# Mutating a nanobody against a Sulfurovum beta-lactamase

The starting design was a 125-residue nanobody (VHH), modelled against a largely helical surface of a beta-lactamase from Sulfurovum. All structures and changes in binding described here came from computer prediction, with no laboratory measurement.

Target sequence: MKRSLTRCSVSSVWESKMQDIEIYILGGLALFTLWFIRHTINYYYGQKRKLKQLHRFAKEGDLEAQQHLAKRYRRGDMVRKSCEQAAFWYQRAAFSGDEEAKGFLQQFFENHKKRC

Starting nanobody: QVQLVESGGGVVQPGRSLRLSCAASGSTDNILFMGWYRQAPGKQRELVASINTKFGETNYADSVKGRFTISRDNSKNTMYLQMNSLKPEDTAVYYCYALALEKDDDGDDVLYQYWGQGTQVTVSS

Predicted complex (target, then binder):
């Protein structure tokens, strides 16, 4: 019969080490998950604040803001993609003298349509 | 499809006024902007004025600000350009345009520009 006290003792130590490793792994995963969630939330609210500022400057007539906002809506960059909104901001930029927006609108005289 | 019919052009003396009209028909619910381009002899077409069909926001070229007024009658799908204090440099063919958002056969958004045949405005002594 196996009467190894060392094996029972060793088995108990192995089980204790495995529990310690599991706790460290779970703790590490929890910390990473909390960090990732916090980082993602901070990034999202930072982008939302930038978008708010962009809308304000565009409404005030800032040419660069109007062009950037039009591109964001055309691509869906941190906003829901909207060809309607992109067209609205390109129109305003064109009246403000933006040559890129004028070029965008000029193509319609030659082609009658443009995909957003 | 959108059809645009222009009217109101003519010959006037400097300092006088004209009112251009543009009646839109067809699928007008998709129109985002209506407005006017003009093309003077020997010059490129230039954007004169536009009006947003949803909120009524207007925009004007610097050369016509304070003299021209664009408006829209929602019930008639008709756009007007009131041109006051006309100058000889305002002489051009004026084109009504509409920019519409439509879907193609695949369901993708497409911008279409519709325009009329143009109406001549001449400001001359």

Residues are numbered sequentially along each chain, without an antibody numbering scheme. In CDR1, L32 lay against target E84, and F33 against target A87, F88 and Q91. The binder's L47, S50 and N59 gathered around target F95, while K54 and E57 in CDR2 formed salt bridges with target E84 and R92, respectively. Framework residues Y37, R45 and W115 met target F109. CDR3 ran alongside the target's C-terminal tail, joined to it by backbone hydrogen bonds.

Each mutant was built on the best design so far, the incumbent, and compared with it.

## L32R, S50T and Y97T

Binder L32 had touched target E84, S50 had rested on target F95, and Y97 had hydrogen-bonded to target Q91. Replacing all three lowered computed binding. The mutant could not be placed reliably, so its contacts offered no explanation.

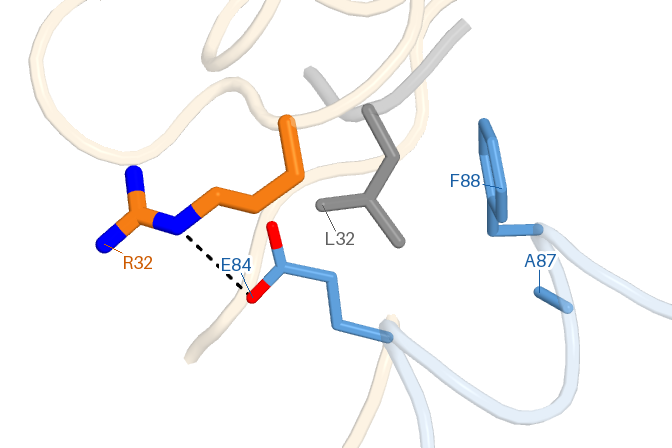
L32R is shown near target E84, A87 and F88, with the old side chain gray, the new one orange and target residues blue. Here and below, any dashes link polar atoms that lie close in one sampled model; the text goes by what most predictions agree on, which may be fewer bonds.

## S50T

Taken alone, S50T added a methyl group to the serine beside target F95. The mutant ranked lower than the incumbent and had no dependable pose. Threonine keeps the hydroxyl, so its branching close to the backbone may have been the difficulty.

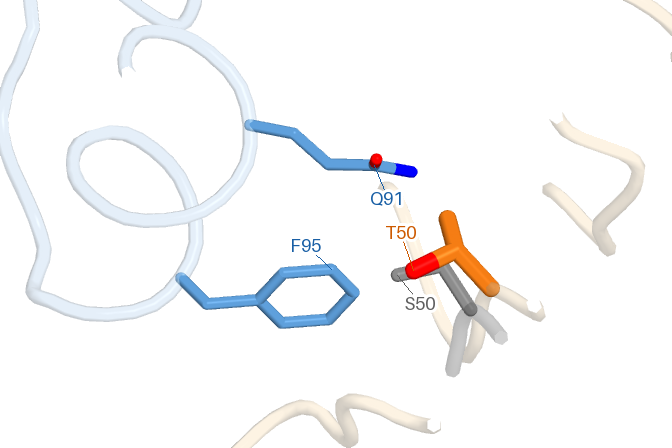
S50T is shown with target Q91 and F95.

## L32A

This mutation trimmed the CDR1 leucine on target E84 to alanine. The modelled interaction got weaker. The new contacts were uncertain, but alanine may have been too short to cover the surface that leucine had reached.

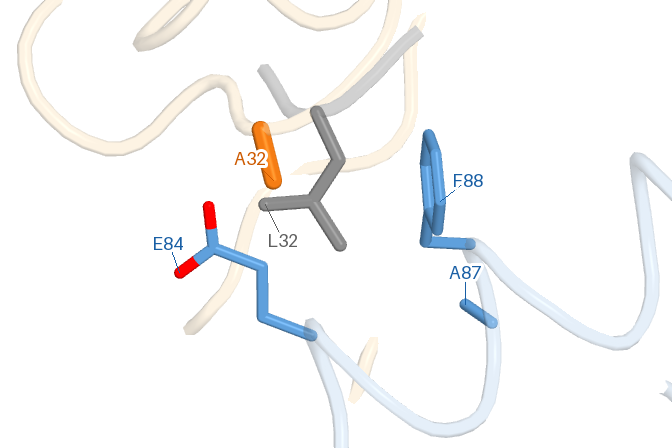
L32A appears beside target E84, A87 and F88.

## L101R, L111D and Y112N

In CDR3, L101 had contacted target C83, L111 had nestled among target A87, F104 and F108, and Y112 had leaned on target K113. With charged or polar replacements, computed binding fell sharply. No credible pose emerged. Burying aspartate in a hydrophobic patch would be costly, although any of the mutations could have contributed.

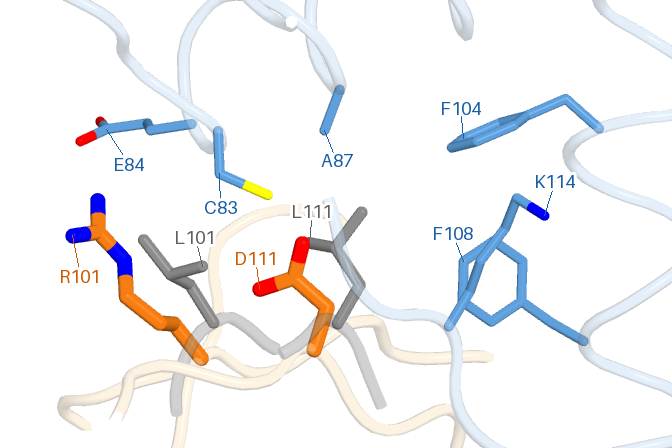
L111D and L101R are laid onto the earlier design's pose, near target C83, A87, F104 and F108.

## N59P

Proline replaced the CDR2 asparagine that lay against target F95. The mutant scored about level with the incumbent and was not kept. P59 touched target R92 as well as F95, and binder S50 gained a hydrogen bond to target Q91. The asparagine's amide seemed dispensable, yet the added contacts brought no predicted advantage.

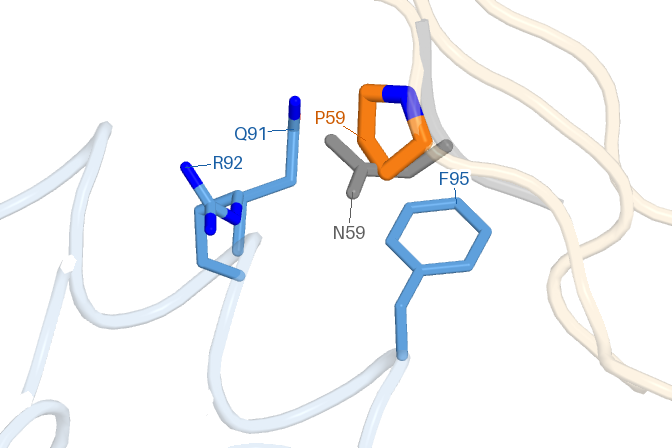
N59P is shown with target Q91, R92 and F95.

## L32Y, E57T and Y97R

These mutations replaced the leucine on target E84, the glutamate paired with target R92 and the tyrosine bonded to target Q91. By the model, the mutant was much less likely to bind, and its position was unresolved. Removing a negative charge and adding a positive one may have been unfavorable near target R92, but neither change was tested alone.

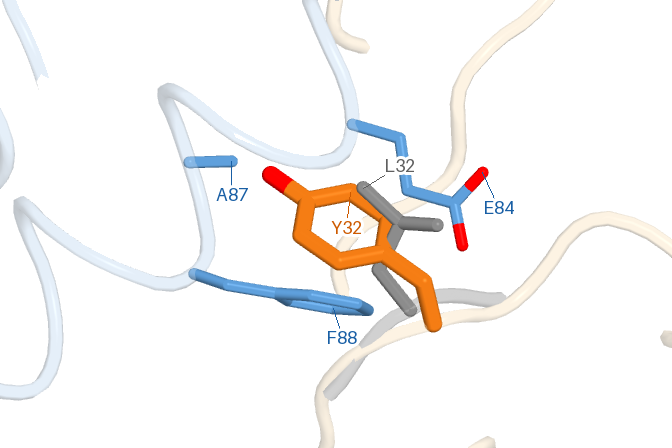
L32Y is overlaid on the earlier design's pose, beside target E84, A87 and F88.

## N52K, L101I and L111Q

Binder N52 had only grazed target F88, whereas L101 had met target C83 and L111 had covered target A87, F104 and F108. The mutant ranked far lower, with no trustworthy pose. As with aspartate, a polar side chain at 111 may have suited that greasy patch poorly, though the accompanying mutations clouded the comparison.

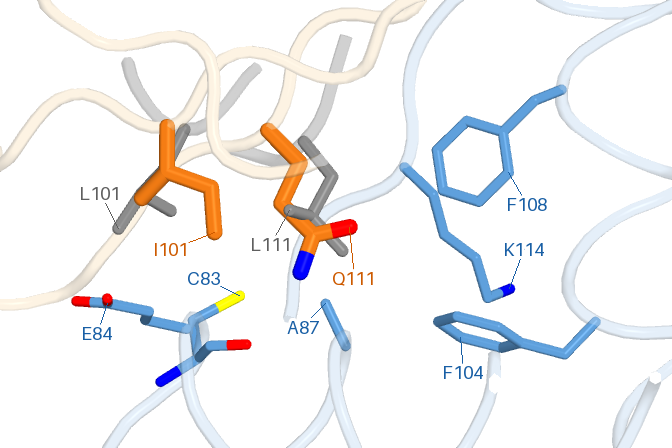
L111Q and L101I are laid onto the earlier design's pose, with target C83, A87, F104 and F108.

## F33Q, N59D and Q113T

Binder F33 had sat against target A87, F88 and Q91, and N59 against target F95. Q113 had touched target F108 and shared a backbone hydrogen bond with target H112. Computed binding went down when all three changed. The model settled on no clear arrangement, leaving the lost aromatic ring as just one possible cause.

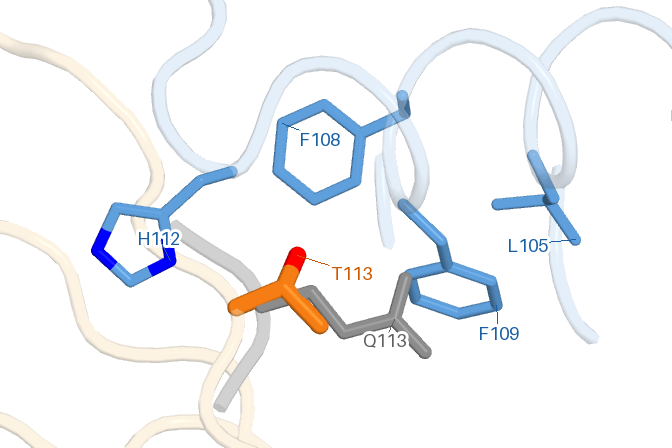
Q113T appears among target L105, F108, F109 and H112.

## N59G, L111F and Y112W

Glycine replaced the asparagine on target F95, while larger aromatics replaced the leucine on target A87, F104 and F108 and the tyrosine on target K113. The modelled interaction was essentially unchanged, and the starting design remained the incumbent.

F111 kept leucine's contacts and also reached target C83 and C116. W112 stayed on target K113, and G59 scarcely met target F95. Target Q91 exchanged its hydrogen bond with binder Y97 for one with S50. The patch apparently accepted a bigger hydrophobic residue, although gains and losses could have cancelled.

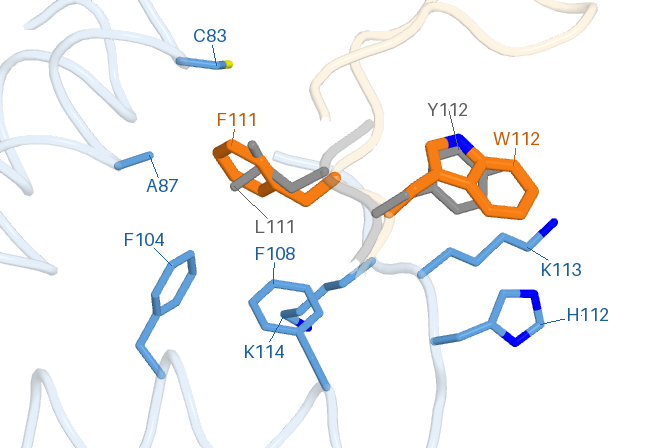
L111F and Y112W are shown with target C83, A87, F104, F108 and K113.

## F33W, S50N and L111G

This mutant enlarged the ring on target A87, F88 and Q91, put an amide in place of the serine on target F95, and removed the side chain covering target A87, F104 and F108. It scored above the starting design and became the incumbent.

The nanobody shifted. W33 lay against target F88, Q91 and R92, while N50 hydrogen-bonded to both the backbone and side chain of target Q91 and still touched F95. G111 merely brushed target E84, and its backbone bond to target K114 was gone, as was the salt bridge from binder D104 to target R115. In the framework, R45 gained contacts with target E110 and the backbone of F109, and L47 reached target L105.

Releasing CDR3 from the tail may have let the nanobody settle more favorably on the helices, but the credit belonged to the three mutations together.

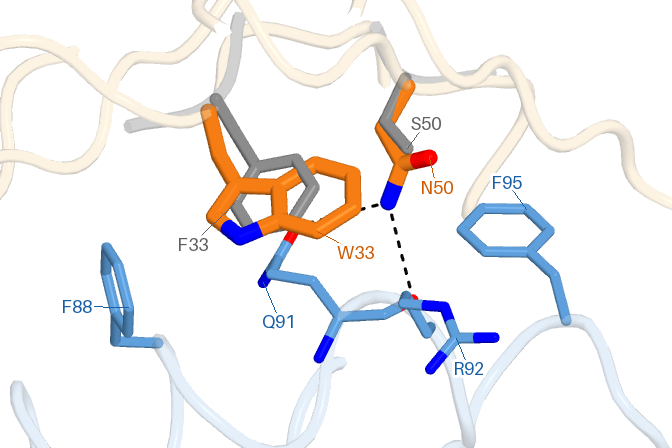
F33W and S50N are shown with target F88, Q91, R92 and F95, with the old binder laid onto the new pose.

## L101G

In the new incumbent, binder L101 rested on target Q85 and F88. Changing it to glycine made the modelled interaction far weaker. No reliable pose remained to explain this, but glycine would both remove hydrophobic cover from target F88 and loosen CDR3.

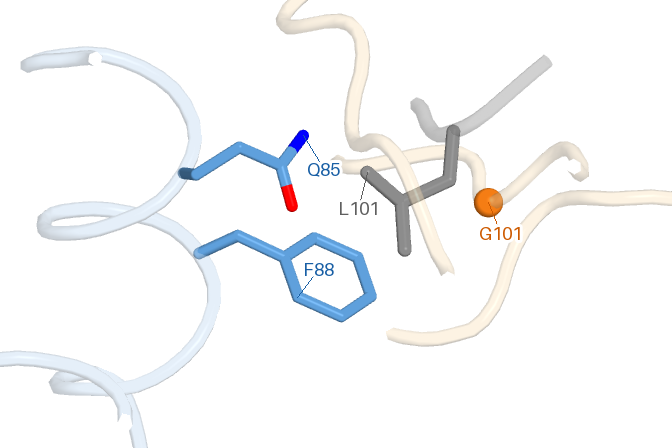
L101G appears next to target Q85 and F88.

## Q113G

Glycine next replaced binder Q113, which now touched target E84 and F108. Computed binding went up, and this mutant took over as the incumbent, carrying F33W, S50N and L111G with it. G113 retained only a glancing contact with target E84, so its contacts did not explain the gain. Less crowding or a freer backbone may have helped the loop fit.

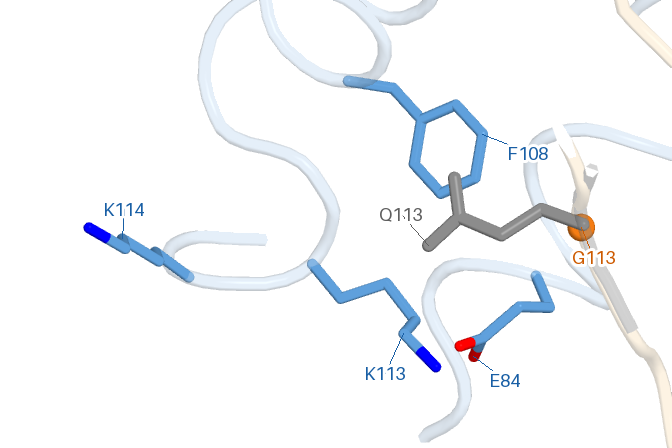
Q113G is shown with target E84, F108, K113 and K114.

## L32Q, W33Y and Y112H

Binder L32 and W33 had shared target F88, with W33 also covering target Q91 and R92, while Y112 had hardly reached target E84. The mutant scored far below the incumbent.

Y33 kept only target F88, Q32 skimmed target K59, and H112 remained peripheral. Binder N50 lost its bond to the backbone of target Q91. New links from binder Q44 to target E110 and from binder D106 to target K48 evidently did not compensate for the losses.

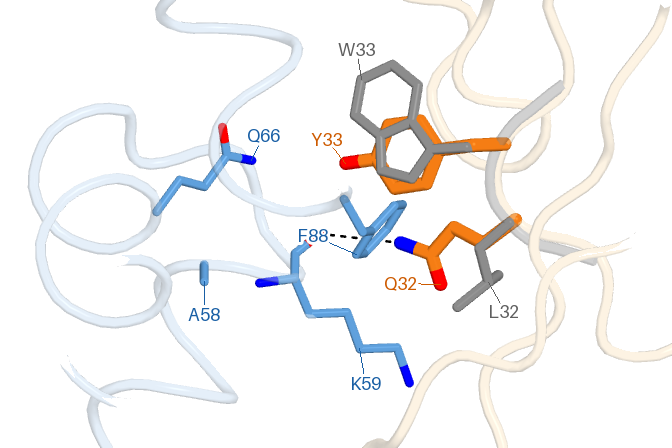
W33Y and L32Q are shown with target A58, K59, Q66 and F88, with the old binder superimposed on the new pose.

## W33Y

Here the only mutation was at the tryptophan spanning target F88, Q91 and R92. Computed binding dropped steeply. Y33 held only target R92. Binder N50 again lost its bond to the backbone of target Q91, and L99 left target A87, although L101 gained target W89. Tryptophan's broad double ring probably supported this pose in a way that tyrosine's single ring could not.

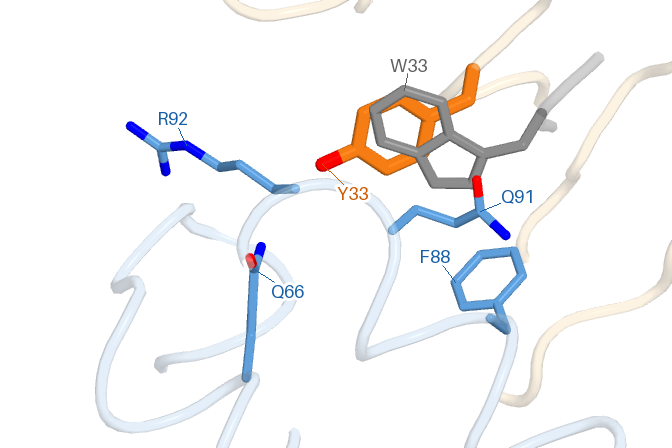
W33Y appears with target Q66, F88, Q91 and R92.

## G111Y

Tyrosine replaced a glycine that had made only faint contact with target E84 and Q85. The model judged this mutant far less likely to bind.

The pose moved, and Y111 lay against target C83, A87, F108 and C116, restoring the backbone bond to target K114. Meanwhile, binder R45 lost hydrogen bonds to target Q106 and F109, and L47 left target L105. A large residue here seemed to draw CDR3 back toward the tail at the framework's expense.

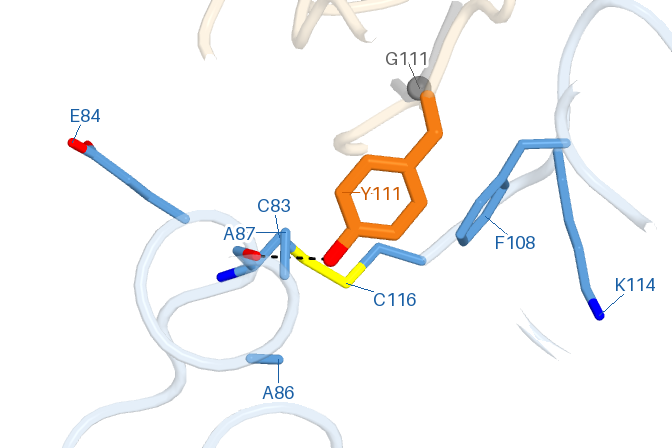
G111Y is shown near target C83, A87, F108, K114 and C116, with the old binder laid onto the new pose.

## L101V

This mutation shortened the leucine on target F88 while keeping it hydrophobic. The mutant ranked much lower. The nanobody shifted, putting V101 on target C83 and returning binder L32 and K54 to target E84, as in the starting design. Binder W33 lost target R92. Together with L101G, this suggested that leucine's reach to target F88 helped hold the incumbent's pose.

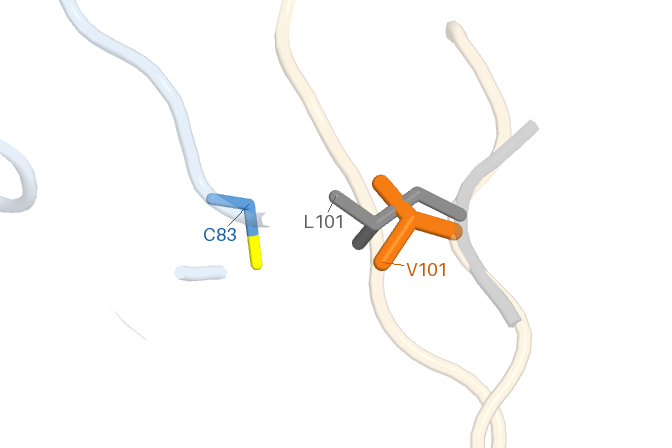
L101V is shown beside target C83, with the old binder overlaid on the new pose.

## G111A, Y112W and G113I

These neighboring CDR3 residues had each only brushed target E84, with G111 also near target Q85. Enlarging all three greatly weakened the modelled interaction, and no convincing pose was found. The result fitted the idea that this stretch needed little bulk or a flexible backbone, without singling out one mutation.

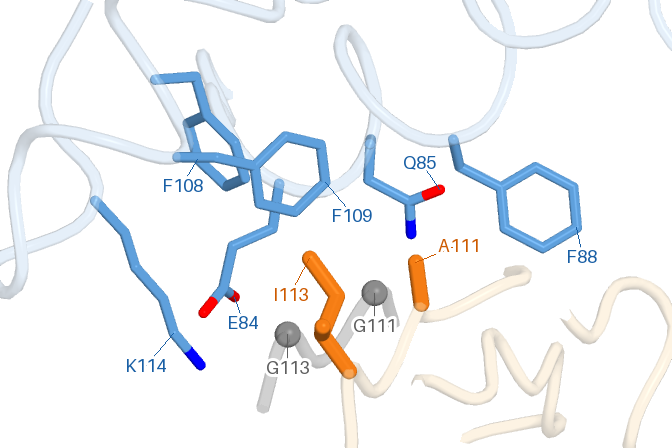
G111A and G113I appear with target E84, Q85, F88, F108, F109 and K114.

## The design with F33W, S50N, L111G and Q113G

The best design overall carried these four mutations. It ranked far higher than the start, though its predicted interface was only moderately confident.

Final nanobody: QVQLVESGGGVVQPGRSLRLSCAASGSTDNILWMGWYRQAPGKQRELVANINTKFGETNYADSVKGRFTISRDNSKNTMYLQMNSLKPEDTAVYYCYALALEKDDDGDDVGYGYWGQGTQVTVSS

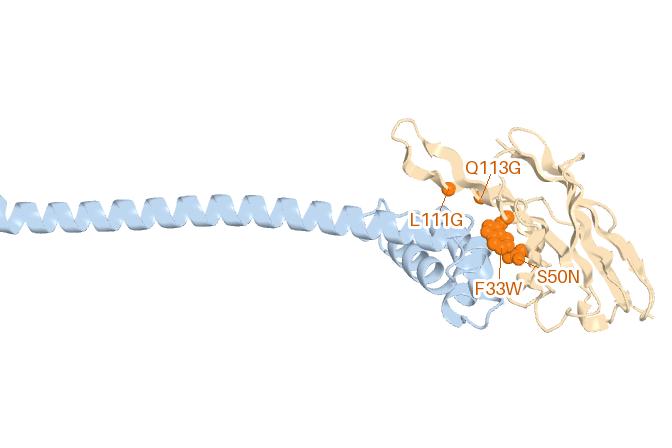
The whole final complex shows the target in pale blue, the binder in pale orange and the side chains that differ from the start as orange spheres.

## What this target wants from a binder

The predictions favored covering the target's helical surface at F88, Q91, R92 and F95. Single mutations gave the clearest support for a broad tryptophan at binder position 33 and a full-length leucine at 101, both on target F88. Binder N50 and Y97 supplied hydrogen bonds to target Q91, L32 and L99 added hydrophobic packing, and acidic E57 paired with target R92, although their separate contributions to the final pose were untested.

The framework carried another part of the interface. Binder Y37, R45 and L47 surrounded target F109, with the arginine also providing hydrogen bonds, and W115 met target F108 and H112. This arrangement scored best with glycine at binder positions 111 and 113.

The changes to avoid, by the model, were shrinking binder residues 32, 33 or 101, placing threonine at 50, and restoring bulk at 111 or 113. Even conservative swaps could be costly, and a side chain that gained contacts near the target's tail could still lower predicted binding when contacts on the helices were lost.